The target is the integron cassette protein VCH-CASS1 chain domain-containing protein from Paenibacillus.

Target sequence: MIVLTNSDQMREYLRGVLARAGHHAQNVEACIMALFGGVIAYKDKGTHLEVKEHDGDMKNVLRAQIKGKRYAFTYNHDGQCIEMREDSTRGSVKVSFDDNWTLSRIRTLFASL

Starting antibody Fv, with each chain numbered sequentially: VH: QVQLQESGPGLVKPSETLSLTCTVSGFPVSDYEHHWVRQAPGKGLEWLGVIDKDEYTQYNTPFTSRLTISVDTSKNQFSLKLSSVTAADTAVYYCARDPALYIDHWGQGTLVTVSS VL: EIVLTQSPDFQSVTPKEKVTITCRASQSAGRLLHWYQQKPDQSPKLLIKHISEQYSGIPSRFSGSGSGTDFTLTINSLEAEDAATYYCQQLQKPPFTFGQGTKLEIK

All structures and binding outcomes described here are computed predictions, not measurements.

## VL L32I

The binder carrying VL L32I is predicted to underperform the starting design, which remains the parent. The CDR-L1 leucine rests against target V95 and W101, whereas the isoleucine variant cannot be placed reliably. Both side chains are hydrophobic, so the site probably prefers the shape of leucine.

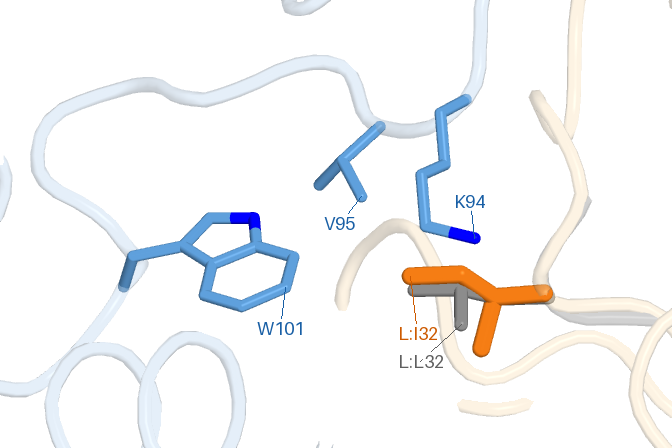
VL L32I, with the old side chain in gray, the new one in orange, and target K94, V95 and W101 in blue. In every panel, a dashed line is a polar contact in that particular model; some don't hold up in repeat predictions, and the text doesn't count them.

## VH D52P

The VH D52P variant is expected to keep roughly the parent's affinity and is not retained. The CDR-H2 aspartate hydrogen-bonds to target T102 and lies against S104, while proline only grazes them. VH K53 also loses its hydrogen bond to target T108, but VH L101 gains packing there, which may compensate.

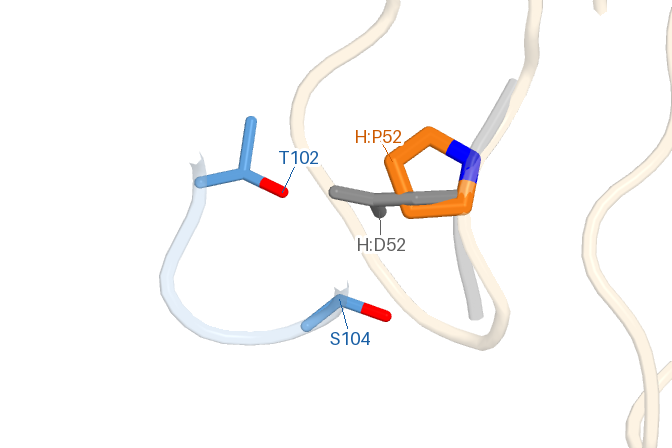
VH D52P with target T102 and S104.

## VH P99S and VL L91E

Following VH P99S and VL L91E, the binder is predicted to bind less tightly. The original CDR-H3 proline and CDR-L3 leucine make only marginal contact with target T108 and R105, respectively. The variant yields no dependable model, leaving the cause unclear.

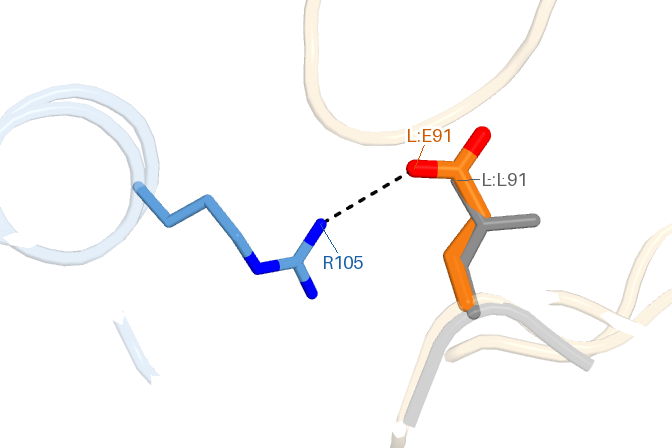
VL L91E with target R105.

## VL R31S

VL R31S is expected to improve binding greatly, and this variant becomes the parent. The CDR-L1 arginine packs against target K94 and shares a backbone hydrogen bond with it, but brings two positive charges close together. Serine preserves both contacts and adds another hydrogen bond to that lysine's backbone. Relief of repulsion and the extra bond probably outweigh the loss of a backbone hydrogen bond from VL Q92 to target W101.

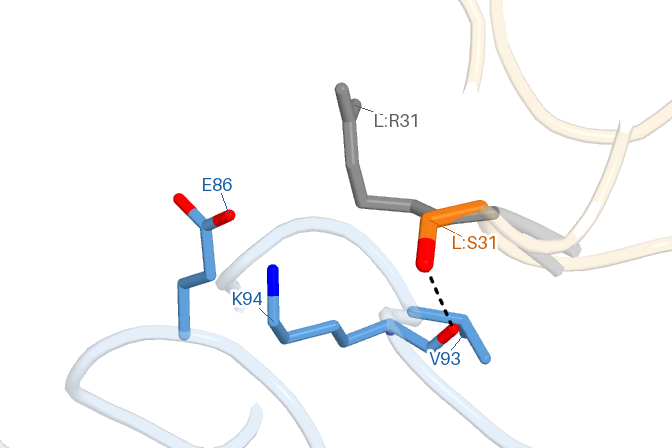
VL R31S with target E86, V93 and K94.

## VL G30S and VL Q92Y

The predicted affinity conferred by VL G30S and VL Q92Y falls far below the parent's. VL G30 only skims target V93 and K94, whereas VL Q92, in CDR-L3, lies against target S96 and hydrogen-bonds to its backbone. Tyrosine may be too bulky for that arrangement, but the variant's structure is uncertain and either swap could be responsible.

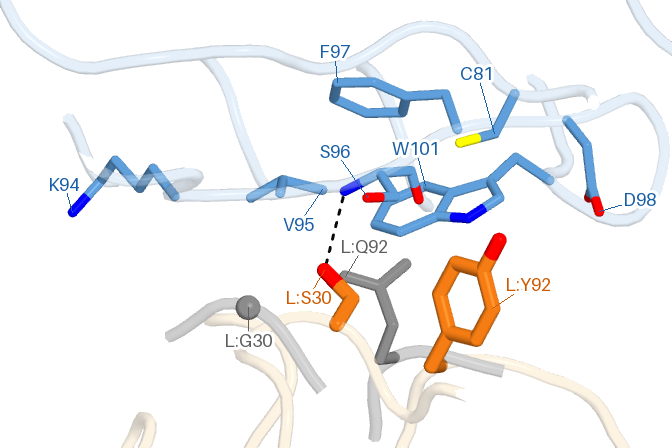
VL G30S and Q92Y with target residues including K94, S96 and W101.

## VL F96L

For VL F96L, the prediction is much weaker binding. The CDR-L3 phenylalanine packs against target R105, which leucine scarcely reaches, and the salt bridge from VH E33 to that arginine disappears. An aromatic face suits a flat, positively charged guanidinium group and may hold it in position for the salt bridge.

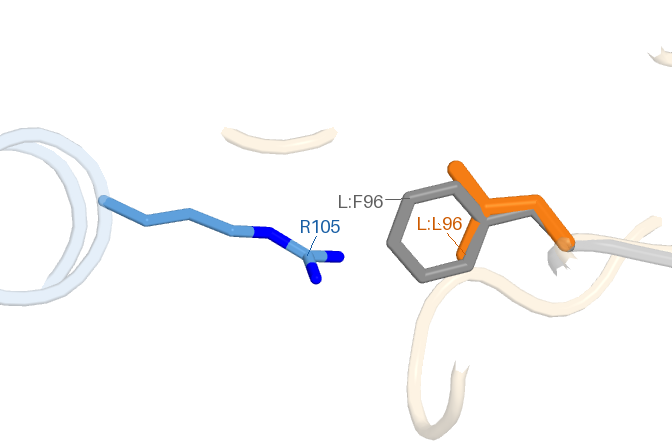
VL F96L with target R105.

## VH D52N and VL S31D

Carrying VH D52N and VL S31D, the binder roughly matches the parent in predicted binding, and neither swap is kept. VH N52 retains the hydrogen bond to target T102 but loses packing against S104. VL D31 trades serine's extra hydrogen bond for a salt bridge with target K94. The swaps may each be neutral, or their effects may cancel.

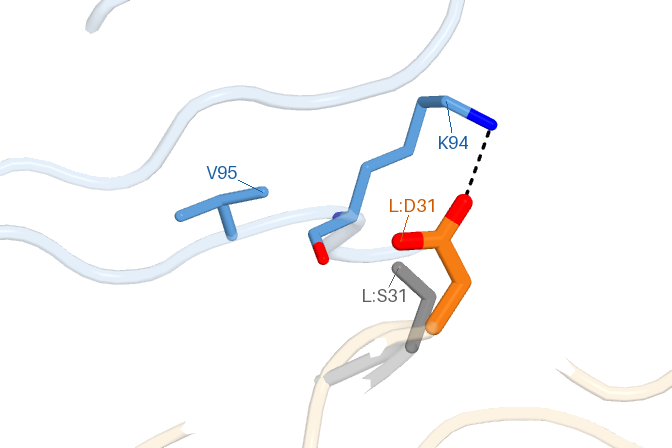
VL S31D with target K94 and V95.

## VH D54Y and VL F96Y

The variant with VH D54Y and VL F96Y is predicted to lose affinity. In CDR-H2, VH Y54 turns glancing contacts into packing against target S104 and a hydrogen bond to R107. VL Y96 still lies against target R105 and adds a hydrogen bond to it. At target T108, packing from VH L101 replaces the bond from VH K53. That exchange is tolerated with VH D52P, so the contacts do not readily explain the decline.

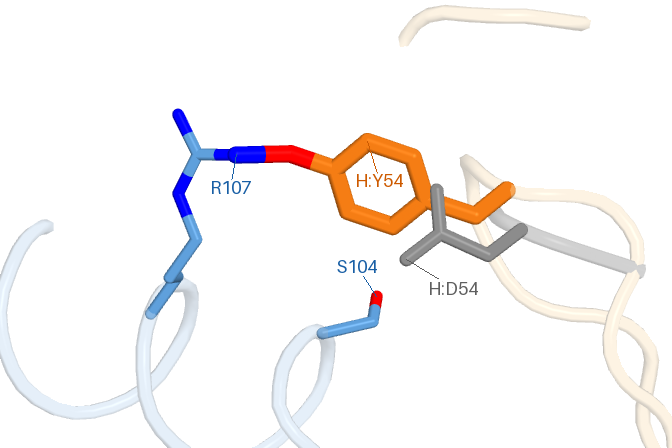
VH D54Y with target S104 and R107.

## VL F96D

After VL F96D, the binder is expected to bind far less tightly. The ring that supports target R105 is gone, and no trustworthy complex emerges. Although aspartate could in principle pair with arginine, this result and the leucine variant suggest that an aromatic surface matters more here than opposite charge.

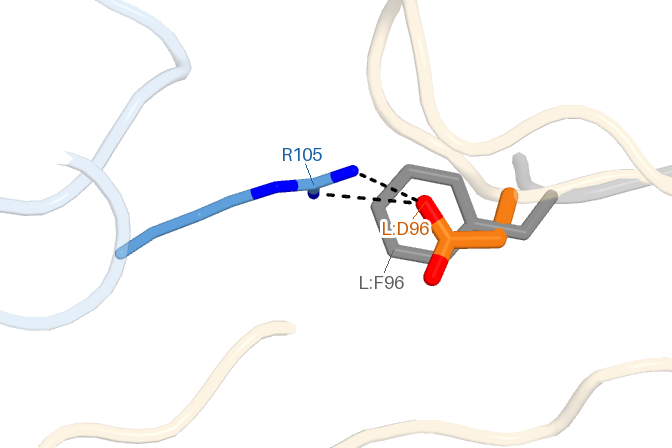
VL F96D with target R105.

## VH Y56I

VH Y56I is predicted to strengthen binding and joins VL R31S in the parent. The CDR-H2 tyrosine has no consistent contact with the target, whereas isoleucine settles against target T102. Its compact, branched side chain plausibly fits the nonpolar part of this loop threonine.

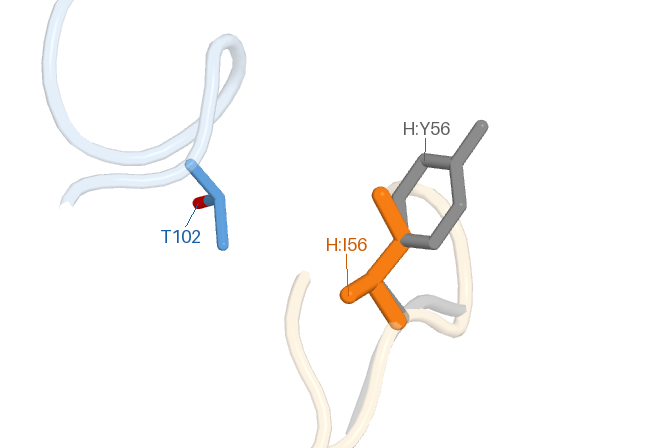
VH Y56I with target T102.

## VH D52N

The computed affinity with VH D52N alone trails that of the new parent. In this background, aspartate hydrogen-bonds to target T102 and packs against both T102 and S104. Asparagine hydrogen-bonds to both but loses the packing. Since earlier variants tolerate proline or asparagine here, the close fit of aspartate may matter mainly once VH I56 is present.

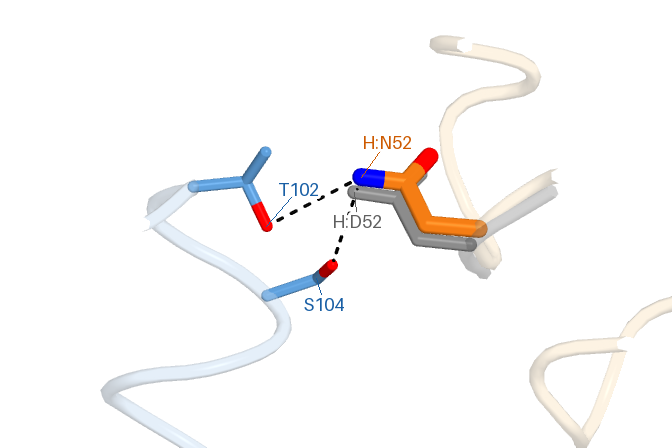
VH D52N with target T102 and S104.

## VH I56T

For VH I56T, the modelled outcome is weaker binding. Threonine still meets target T102, but VH D52 no longer packs there, and VH Q58 loses a hydrogen bond that it makes to target R105 in the parent. New contacts to that arginine from VH E33 and the VL L91 backbone apparently do not compensate. The larger, nonpolar isoleucine may better support its CDR-H2 neighbours.

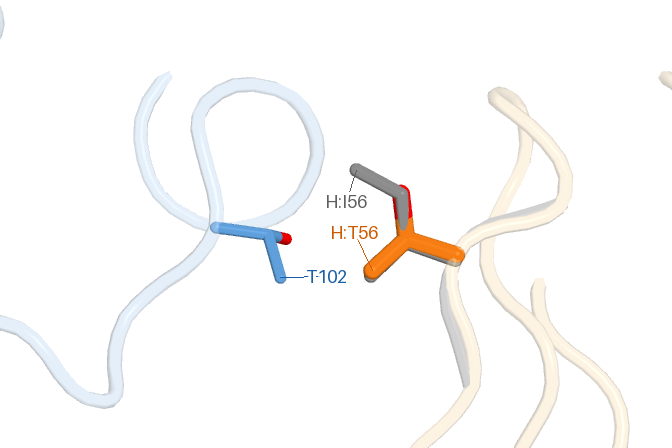
VH I56T with target T102.

## VH V50E and VH K53S

With VH V50E and VH K53S, both in CDR-H2, the binder is predicted to underperform the parent by a wide margin. Glutamate, like valine, hardly touches target R105, while serine hydrogen-bonds to target S104 in place of lysine's bond to T108.

VH D52 and I56 both lose their packing against target T102, and VH Q58 loses its bond to target R105. These losses seem to outweigh a salt bridge gained between VH D54 and target R107 and a backbone bond from VL L91 to target R105. Neither swap can be singled out.

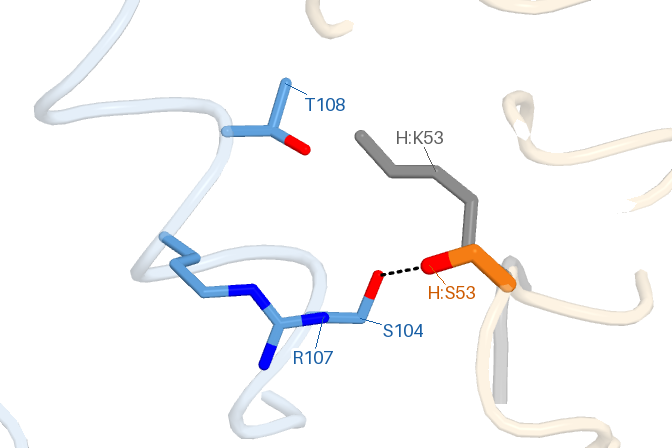
VH K53S with target S104, R107 and T108.

## VH Q58L

The VH Q58L variant is expected to suffer a large loss of affinity. This CDR-H2 glutamine hydrogen-bonds to both the backbone of target N100 and target R105. Leucine's side chain can make neither bond, which is the likely cause. VH D52 also loses packing against target T102, although the VL L91 backbone gains a bond to target R105.

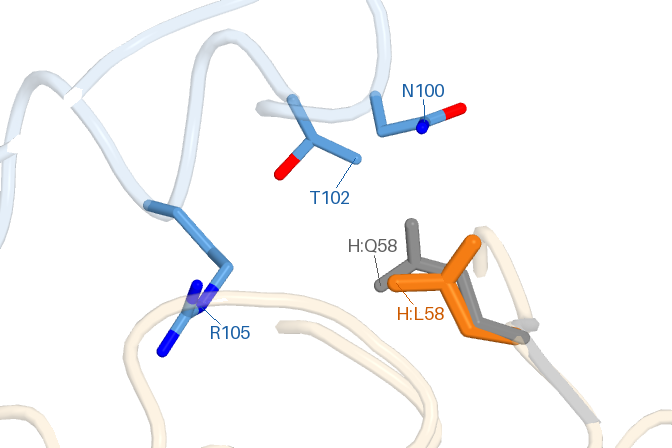
VH Q58L with target N100, T102 and R105.

## VH D54G and VL P94V

Following VH D54G and VL P94V, the binder is predicted to bind more tightly, and both swaps pass into the parent. VH D54 lightly brushes target S104 and R107, and glycine brushes only the former. In CDR-L3, valine gives up proline's packing against target N100 for a faint contact with R105. The contacts do not explain the gain. Altered loop flexibility may contribute, but neither swap is tested alone.

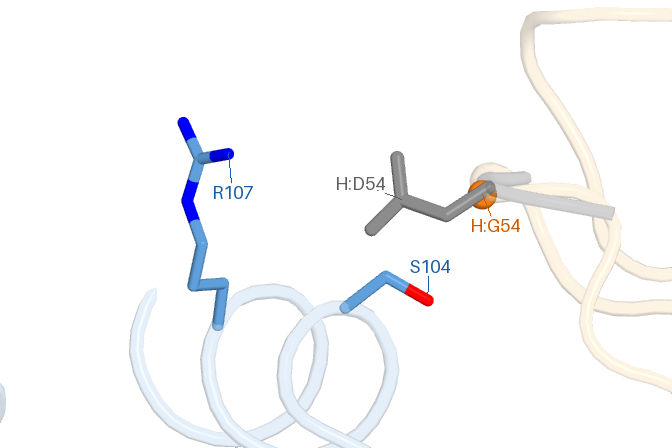
VH D54G with target S104 and R107.

## VH L101Q

VH L101Q is expected to weaken binding. The CDR-H3 leucine nestles among target W101, R105 and L109, and glutamine keeps only the first two contacts. Elsewhere, VH D52 exchanges its hydrogen bond to target S104 for packing, and VL Q92 regains its backbone bond to target W101. A polar amide probably suits this largely hydrophobic patch less well than leucine.

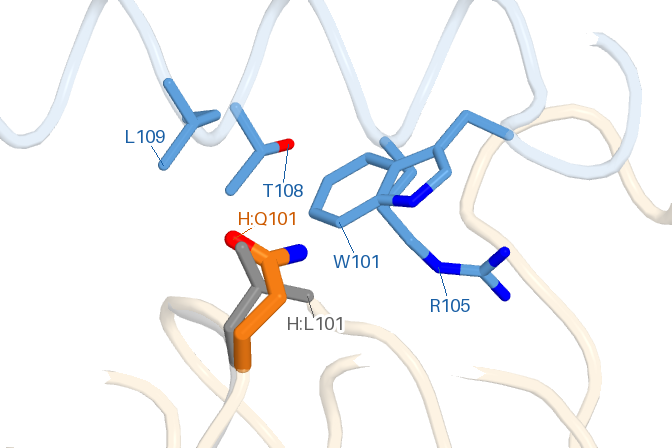
VH L101Q with target W101, R105, T108 and L109.

## The final design and the target's preferences

The best design carries VH D54G, VH Y56I, VL R31S and VL P94V. Its interface is modelled with confidence, and its predicted binding is far better than that of the starting design.

Final sequence: VH: QVQLQESGPGLVKPSETLSLTCTVSGFPVSDYEHHWVRQAPGKGLEWLGVIDKGEITQYNTPFTSRLTISVDTSKNQFSLKLSSVTAADTAVYYCARDPALYIDHWGQGTLVTVSS VL: EIVLTQSPDFQSVTPKEKVTITCRASQSAGSLLHWYQQKPDQSPKLLIKHISEQYSGIPSRFSGSGSGTDFTLTINSLEAEDAATYYCQQLQKVPFTFGQGTKLEIK

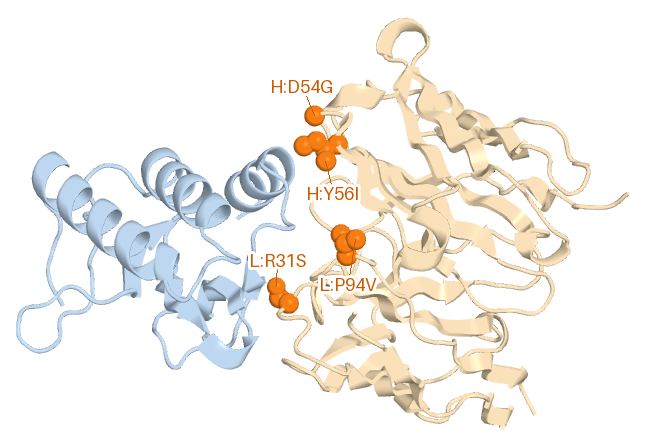
The final complex, with the target in pale blue, the binder in pale orange and side chains that differ from the start as orange spheres.

Around the target's helical R105, the predictions favor phenylalanine at VL 96, a salt bridge from VH E33, and a glutamine at VH 58 that also reaches the backbone of target N100. They favor leucines at VL 32 and VH 101 against the hydrophobic surface formed by target V95, W101 and L109. At target T102 and S104, the preferred pairing is a hydrogen-bonding aspartate at VH 52 with a branched, nonpolar isoleucine at VH 56, while VH K53 bonds to target T108. Along the target strand, a small polar residue at VL 31 and glutamine at VL 92 engage the backbone of K94 and S96. VH G54 and VL V94 are supported only as a pair.

The predictions argue against placing positive charge beside target K94, removing the ring at VL 96, making VH 56 or VH 101 polar, or making VH 58 nonpolar. Additional hydrogen bonds and salt bridges do not by themselves ensure better predicted binding.